# Editing a minibinder against a Pedobacter DUF433 protein

An arginine stood out at the site on this target, a DUF433 domain-containing protein from Pedobacter. Its long, positively charged side chain projected from a helix amid largely hydrophobic neighbours. The starting design against it was a 90-residue minibinder.

Target sequence: MKSQESKLLERITFIPGLMGGKPTIRGNRFTVIDIMELLSSGMTHEQILEEHPILEADDIKAALVFSTKQLRDEYVSSPVFQTIQKYNFVLKFPAINLQEI

Starting binder: SSKKEKYIKIIEHMIDTLKELKPEIGDEPLKDAFNRLIEESEELLEKVKNPKEDDDSDIFMEFIIIKAIYKFAKLFVAFMESKEEEEEEE

Co-folded model of the target and the binder:
Amino acid sequence: MKSQESKLLERITFIPGLMGGKPTIRGNRFTVIDIMELLSSGMTHEQILEEHPILEADDIKAALVFSTKQLRDEYVSSPVFQTIQKYNFVLKFPAINLQEI
Amino acid sequence: SSKKEKYIKIIEHMIDTLKELKPEIGDEPLKDAFNRLIEESEELLEKVKNPKEDDDSDIFMEFIIIKAIYKFAKLFVAFMESKEEEEEEE
Repeated sequence: MKSQESKLLERITFIPGLMGGKPTIRGNRFTVIDIMELLSSGMTHEQILEEHPILEADDIKAALVFSTKQLRDEYVSSPVFQTIQKYNFVLKFPAINLQEI
Repeated sequence: SSKKEKYIKIIEHMIDTLKELKPEIGDEPLKDAFNRLIEESEELLEKVKNPKEDDDSDIFMEFIIIKAIYKFAKLFVAFMESKEEEEEEE
């Protein structure tokens, strides 16, 4: 059985020639970044759905889940994370693997 | 829950670390960046401790938290590079 998160991520599409291959929503001309910009501007989920009828509530959730996963993956793979781990004992900063939270 | 408590502890530790390291910064732009992240993290901590009532708000909050953790890591690296530069003044 697929997790709720896994089912949401199926809504994220990568189609050559559509929006330059950027992550899009169910094959529409609407990107994950477009949704994140709307959220960052202060719009509620309800306002976004009213303004953009092509979108569904789970599309917004999918964009959030995708963006968070991408950021966690980038951080864990980064030289920045390796540096933090090197100094973990000195800083007493917990070496938490963000992919496991 | 358990995840919320982990985020609170992480954010509190970030704030404490930033405040501890800030006096050692000679570079004013870096010190300003530390100050801004401290302010952002304190506001974030308050929101995490006093959440809004819906799950959609929780999902967006998590994105903001992870972004703050990444900003912290970048500033820490910048701090360490600043200190290595000072040690090379022989």

Every structure and binding effect described here was predicted by computation, not measured.

The binder laid its third helix along the target, where binder E62 formed a salt bridge with that arginine, R72. Helix 1 also reached R72 and met the target's C-terminal loop, including F93, I96 and I101. Each mutant was made by editing the best binder so far, called the template.

## Mutant 1: Y70F

This edit removed the hydroxyl from binder Y70, a helix 3 residue that lay against target L71, E74 and Y75. Predicted affinity was essentially unchanged, and the starting design remained the template.

F70 kept those neighbours and added target S78, while binder I69 lost touch with target L98. The hydroxyl apparently contributed little, since the ring alone filled much the same role.

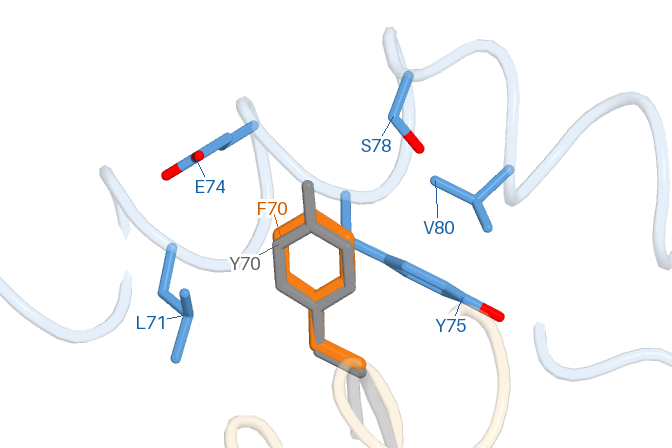
Y70F beside target L71, E74, Y75 and S78, with the old side chain in gray, the new one in orange and target residues in blue. Here and below, any dashes link polar atoms that lie close in one sampled model; some don't hold up in repeat predictions, and the text doesn't count them.

## Mutant 2: Y7N and K67M

In helix 1, binder Y7 hydrogen-bonded to target R72 and rested on I101. In helix 3, binder K67 only grazed target L71. With asparagine and methionine in their places, the mutant came out behind in the prediction and was dropped.

Its placement on the target was too uncertain to reveal new contacts. Asparagine may have been too short to replace tyrosine's reach, but the effects of the two edits could not be separated.

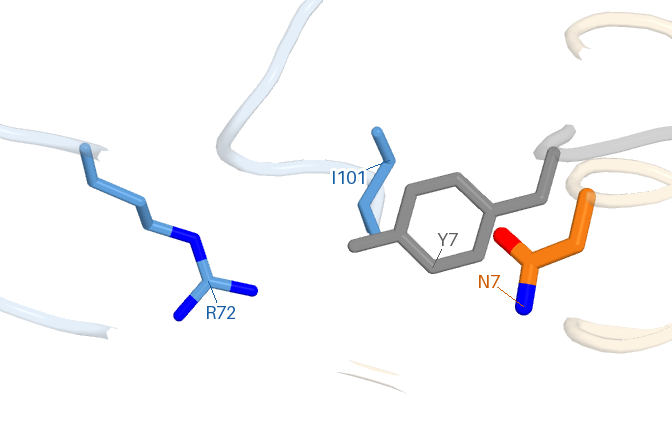
The Y7N edit with target R72 and I101.

## Mutant 3: I69L and M80Q

Both edits fell in helix 3, where binder I69 touched target Y75 and L98, and binder M80 leaned on target Y87. Computed binding went down, so neither was kept.

No reliable model of the complex emerged. Leucine branches at a different carbon than isoleucine, and glutamine puts a polar amide where methionine offers a greasy surface. Either difference could have loosened the packing.

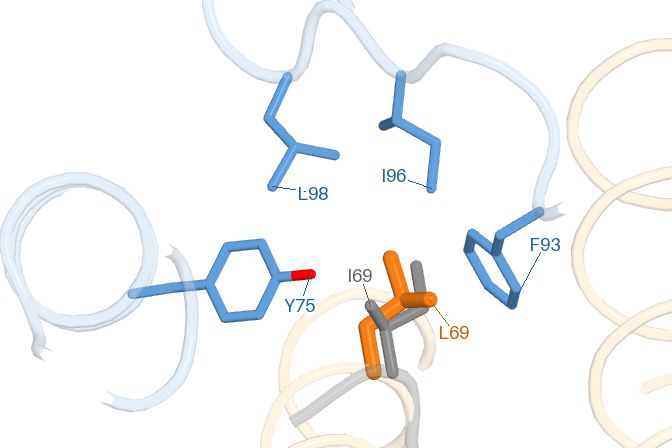
The I69L edit among target Y75, F93, I96 and L98.

## Mutant 4: A73V and K74F

Adjacent helix 3 residues became bulkier and more hydrophobic: binder A73, which sat against target Y75, and binder K74, which contacted target V80. The pair was predicted to destabilize the complex and was discarded.

Neither new side chain could be located with confidence. Valine might have crowded the target's tyrosine, or a rigid ring might have fitted poorly where lysine could bend. Added hydrophobic surface generally helps only where there is room for it.

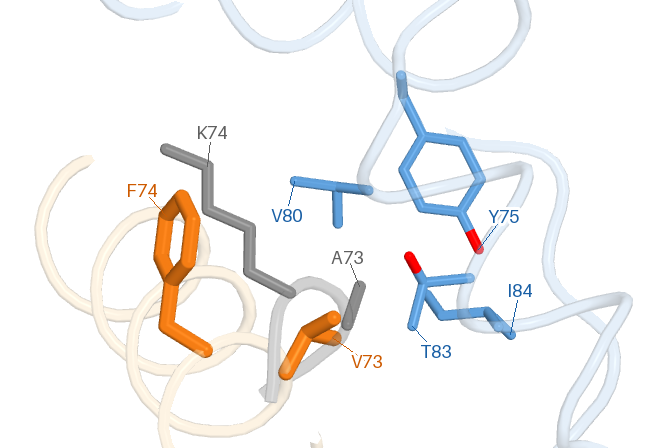
A73V and K74F with target Y75, V80, T83 and I84.

## Mutant 5: K3E

This edit reversed a charge in helix 1. Binder K3 lay near the similarly charged target R72, while touching target I101 and hydrogen-bonding to its backbone. Predicted affinity was lower, and the template kept its lysine.

The bound arrangement was uncertain. Although glutamate might have attracted R72, I101 ended the target chain, and a terminal carboxylate would suit lysine better. That interaction may have outweighed the nearby repulsion.

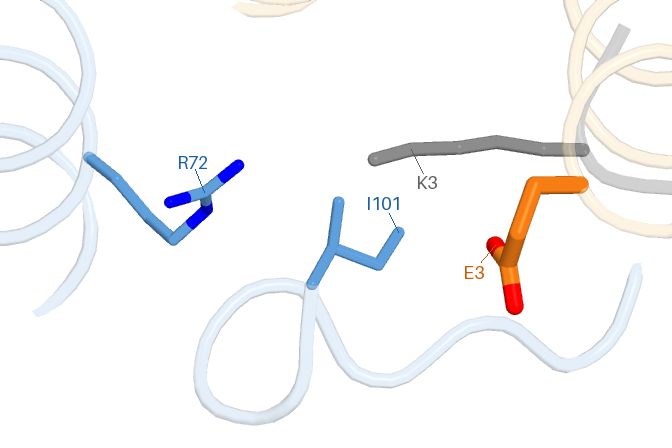
K3E near target R72 and I101.

## Mutant 6: F63S

Binder F63, on helix 3, set its ring against target M36, S67 and L71. Replacing it with serine sent computed binding down, and the edit was not retained.

The prediction gave no dependable contacts for S63. A small polar side chain probably left the target's methionine and leucine poorly covered.

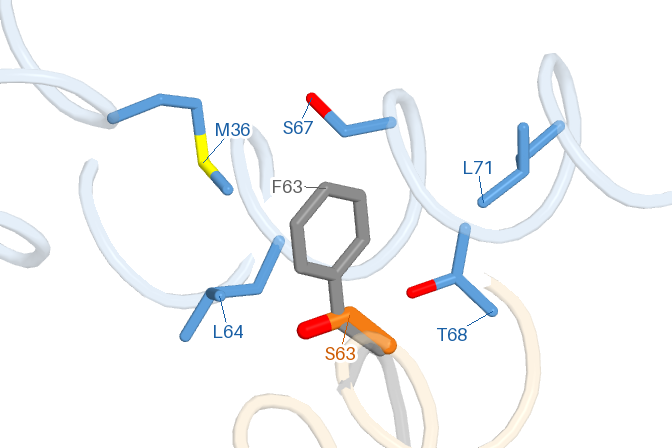
F63S laid onto the earlier design's pose, with target M36, L64, S67, T68 and L71.

## Mutant 7: F63L and Y70A

Two aromatic rings left helix 3 together. Binder F63 had contacted target M36, S67 and L71, and binder Y70 had contacted target L71, E74 and Y75. The mutant fell behind the template in the prediction and was set aside.

It found no well-defined position on the target. Both edits took away surface around target L71, a plausible cause, though this mutant alone could not show which mattered.

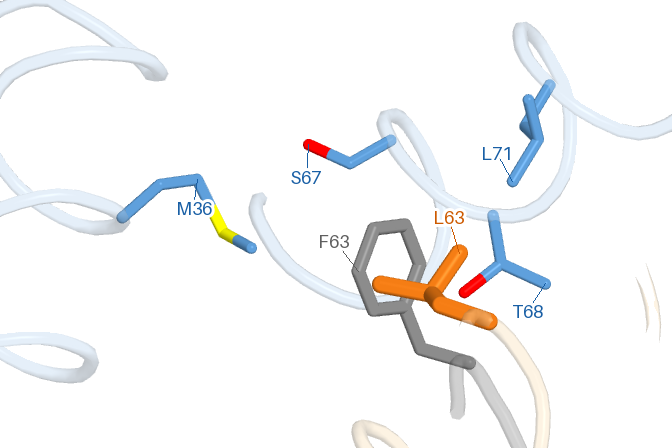
The F63L edit of this pair, with target M36, S67, T68 and L71.

## Mutant 8: F63L

Here leucine replaced binder F63, the partner of target M36, S67 and L71, while binder Y70 stayed intact. Predicted affinity was again lower than for the starting design, which continued as the template.

The new contacts were unresolved, but F63L was evidently enough to cause a loss by itself. Since serine and leucine both fell short, the position seemed to need the size or flat face of phenylalanine as well as its hydrophobicity.

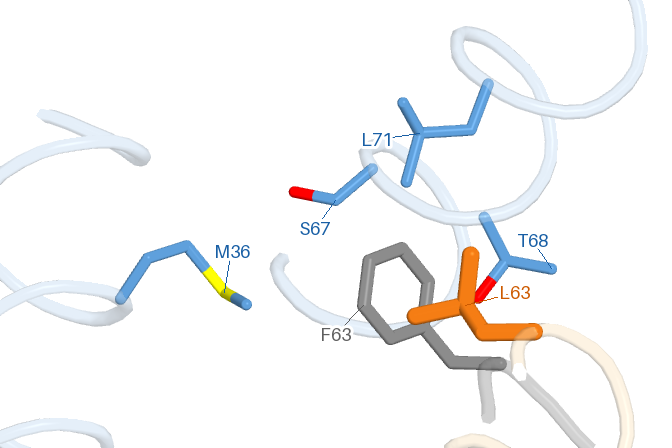
F63L alone, facing target M36, S67, T68 and L71.

## Mutant 9: I66V

This edit trimmed one carbon from binder I66, which lay on helix 3 against target L71, R72 and L98. The mutant came out ahead in the prediction and became the template.

V66 stayed against target L71 and R72 and exchanged L98 for T68. Binder I59 gained contacts with target K61 and V65, although binder K3 no longer rested on target I101 and binder E62 approached the like charge of target E5. Valine retains isoleucine's branching near the backbone, and its smaller size may have let helix 3 settle more snugly along the target helix.

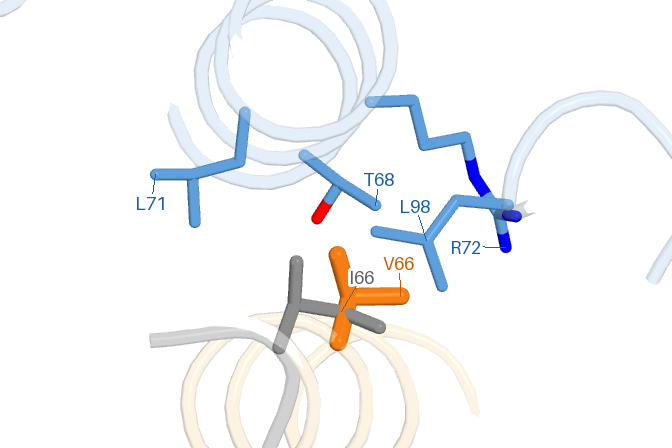
I66V with target T68, L71, R72 and L98.

## Mutant 10: V77L

Farther along helix 3, binder V77 touched target V80 and T83. Lengthening it to leucine lowered predicted affinity relative to the new template, so valine stayed.

L77 met the same target residues, and the contacts therefore did not explain the loss. The longer side chain may simply have fitted the space less comfortably.

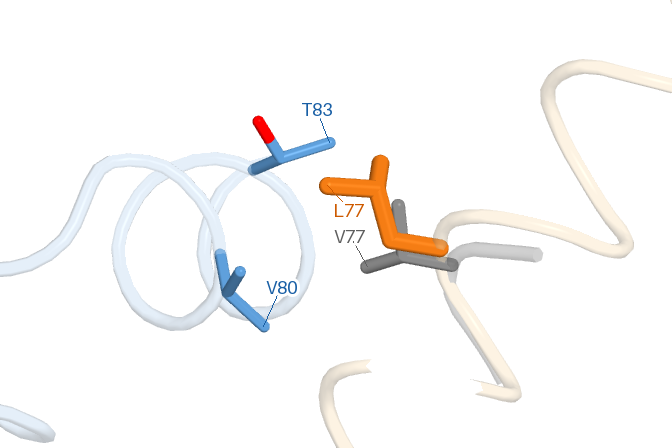
V77L opposite target V80 and T83.

## Mutant 11: Y70R

Arginine replaced binder Y70, bringing a positive charge to a position that contacted target L71, E74 and Y75. Computed binding went down sharply, and the template was unchanged.

No trustworthy bound structure was obtained, so there was no evidence of a salt bridge to target E74. Given that phenylalanine had been tolerated, this spot probably needed nonpolar cover for the target's leucine and tyrosine more than a partner for its glutamate.

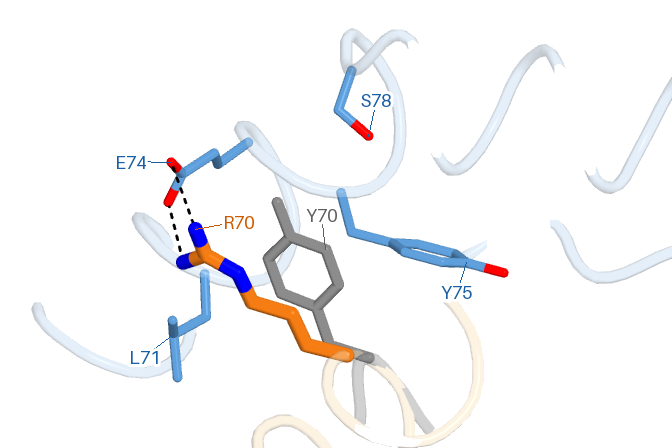
Y70R beside target L71, E74, Y75 and S78.

## Mutant 12: I59L

Early in helix 3, binder I59 contacted target K61, L64 and V65. Exchanging it for its isomer leucine was predicted to stabilize the complex greatly. The template now carried both I66V and I59L.

L59 lay against target K61 and L64, and binder F60 regained a contact with target L39. The binder's E62 moved clear of target E5, its D56 lost a salt bridge to target K61, and its F63 lost contact with target L64. Leucine's shape and greater helix preference may have improved the seating of this segment, though such mixed changes did not fully account for so large a gain.

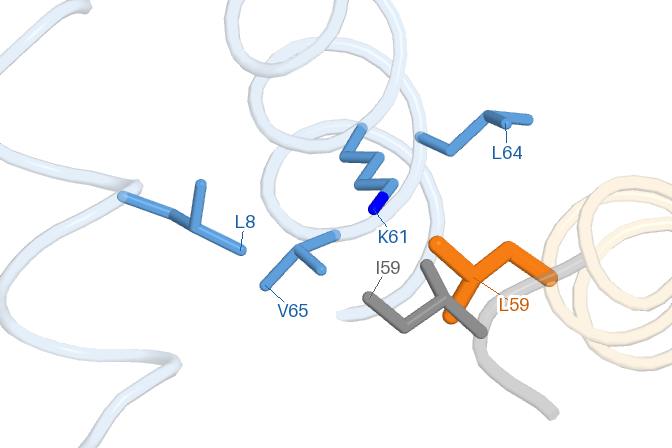
I59L among target L8, K61, L64 and V65.

## Mutant 13: I69Y

Binder I69, in the middle of helix 3, touched target L98 in this template. With tyrosine there, the mutant came out far behind in the prediction and was not carried forward.

Where the ring would lie remained unclear. It may have been too large for the space beside the target's C-terminal loop. A need for isoleucine's particular shape would also fit the earlier I69L mutant, although that one carried a second edit.

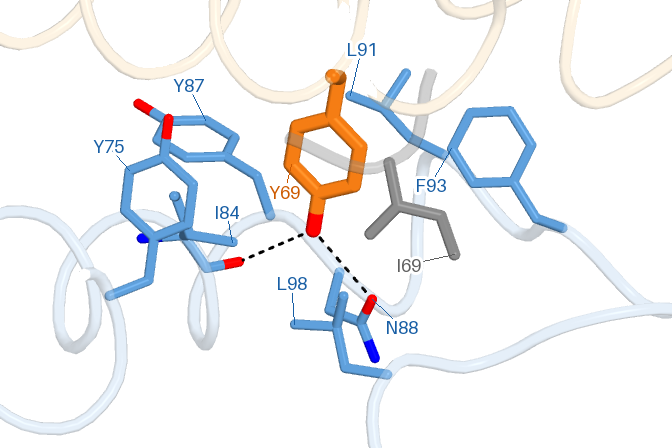
I69Y with surrounding target residues, including Y75, I84, Y87, F93 and L98.

## Mutant 14: F60M and V66Q

On helix 3, binder F60 covered target L39 and L64, and binder V66 met target L71 and R72. Changing them to methionine and glutamine made predicted affinity much lower, and both edits were rejected.

M60 merely brushed target L64, and Q66 contacted T68 in place of its former partners. Binder H13 gained target P94, but binder M14, I69 and A73 lost target F93, L98 and Y75, respectively. Losing a ring, introducing a longer polar side chain where small valine had done well, or both, appeared to have disturbed packing across the interface.

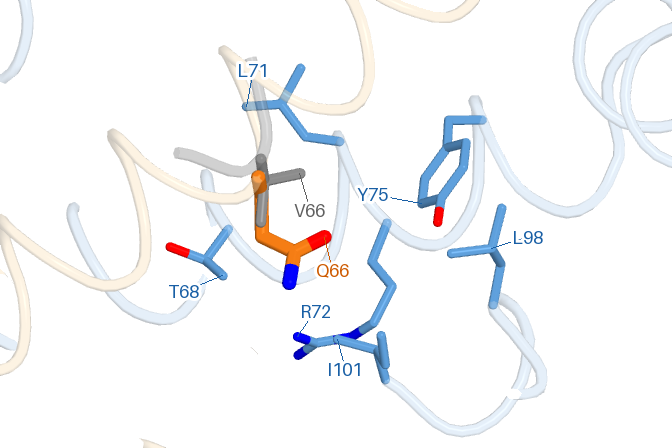
The V66Q edit with target T68, L71, R72, Y75, L98 and I101.

## Mutant 15: F72R

This helix 3 edit put arginine in place of binder F72, which nestled against target I84 and F93. It was predicted to destabilize the complex severely, so phenylalanine remained.

The mutant could not be placed convincingly. A likely reason was the cost of stripping water from a charged group between hydrophobic residues that offered it no partner.

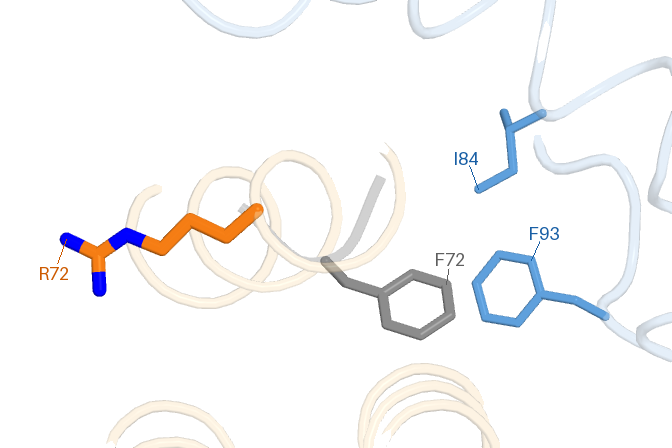
F72R superimposed on the earlier design's pose, with target I84 and F93.

## Mutant 16: D56I and Y70I

Isoleucine entered at two helix 3 positions. Binder D56 had touched target H45, and binder Y70 had lain against target L71, E74 and Y75. Computed binding went up, and both edits joined the template.

I56 kept target H45 and added I60 and K61. I70 retained target L71 and Y75 while exchanging E74 for I101. In helix 1, binder H13 and M14 left target F93 for I96, with H13 also reaching A95, and binder Y7 lost target I101. Broader nonpolar packing plausibly helped, but neither edit could be credited alone. The result did suggest that position 70 could do without an aromatic ring.

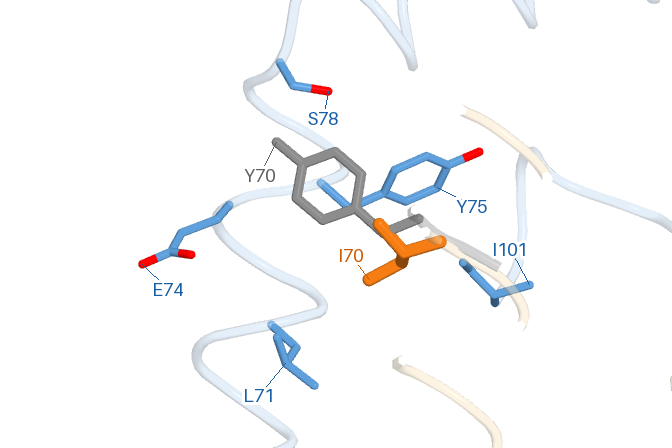
The Y70I edit with target L71, E74, Y75, S78 and I101.

## Mutant 17: K52R

Binder K52 sat in the loop before helix 3 and made only glancing contact with target E46. Substituting arginine left computed binding about level, and the edit was not adopted.

R52 had no persistent target partner, although binder V77 picked up target V80. Swapping one positive side chain for another at the rim probably changed little that mattered.

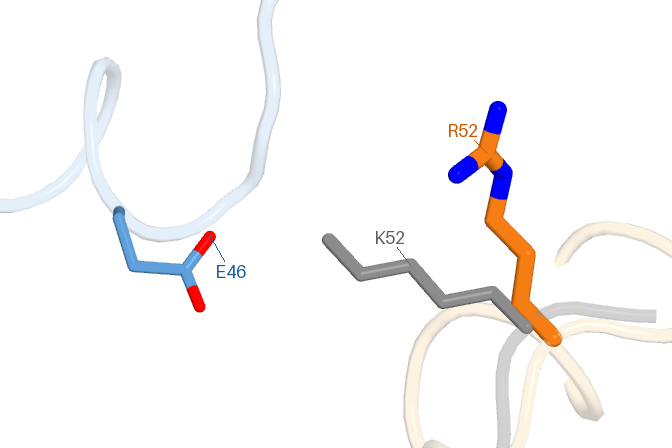
K52R with target E46.

## Mutant 18: D55E

Near the start of helix 3, binder D55 formed a salt bridge with target K61. Extended to glutamate, it gave a mutant roughly even with the template in the prediction, so aspartate stayed.

E55 preserved the bridge, lay against K61 and hydrogen-bonded to target Q4. Binder Y7 regained its hydrogen bond to target R72, while binder K3 came near that same positive charge. Target L98 gained contact with binder I69 and lost it with binder F72. These shifts may have cancelled, and an exposed hydrogen bond often adds little because water competes for it.

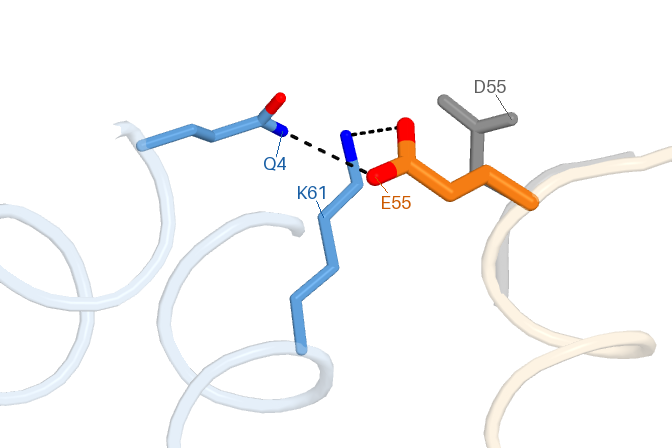
D55E with target Q4 and K61.

## The final design and what the target wanted

The best design overall was mutant 16, carrying D56I, I59L, I66V and Y70I. It came out far ahead of the starting design in the prediction, with a confidently modelled interface.

Final binder: SSKKEKYIKIIEHMIDTLKELKPEIGDEPLKDAFNRLIEESEELLEKVKNPKEDDISDLFMEFIIVKAIIKFAKLFVAFMESKEEEEEEE

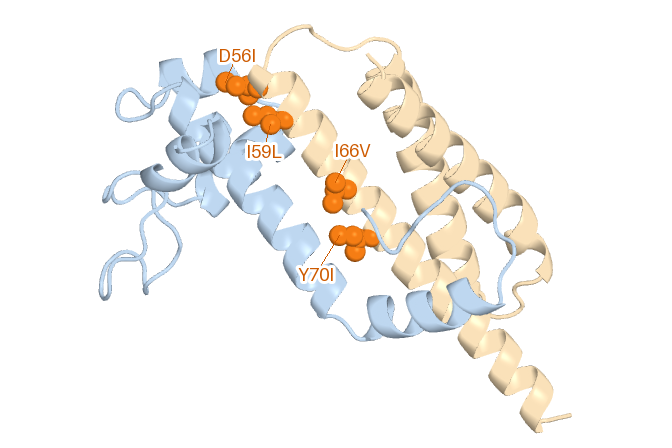
The whole final complex, with the target in pale blue, the binder in pale orange and side chains that differ from the start as orange spheres.

The predictions favored a closely fitted hydrophobic face on binder helix 3. At its beginning, I56 and L59 packed around target K61, with leucine much preferred to isoleucine at 59, and binder F60 covered target L39 and L64. In the middle, binder F63, V66 and I70 gathered around target L71. Position 63 did best with an aromatic ring, 66 with a small branched side chain, and 70 with a substantial uncharged one. Support for isoleucine at 56 and 70 came only as a pair.

Farther along, the favored design kept hydrophobic I69, F72 and F76 against the target's C-terminal loop, helped by H13, M14 and T17 of helix 1. It also kept small A73 against target Y75 and compact V77 against target T83 and I84. Binder D55 and E62 supplied salt bridges to target K61 and R72, and either acidic residue served at 55. Positions 62 and 76 were never edited, so their roles rested on modelled contacts alone.

The predictions argued most strongly against arginine at binder positions 70 and 72, tyrosine at 69, and the combination of F60M and V66Q. They also disfavored removing the ring at 63, lengthening 77 to leucine and reversing the charge at 3. What they rewarded was nonpolar side chains of the appropriate size and branching, sometimes differing from the original by only one carbon or its placement.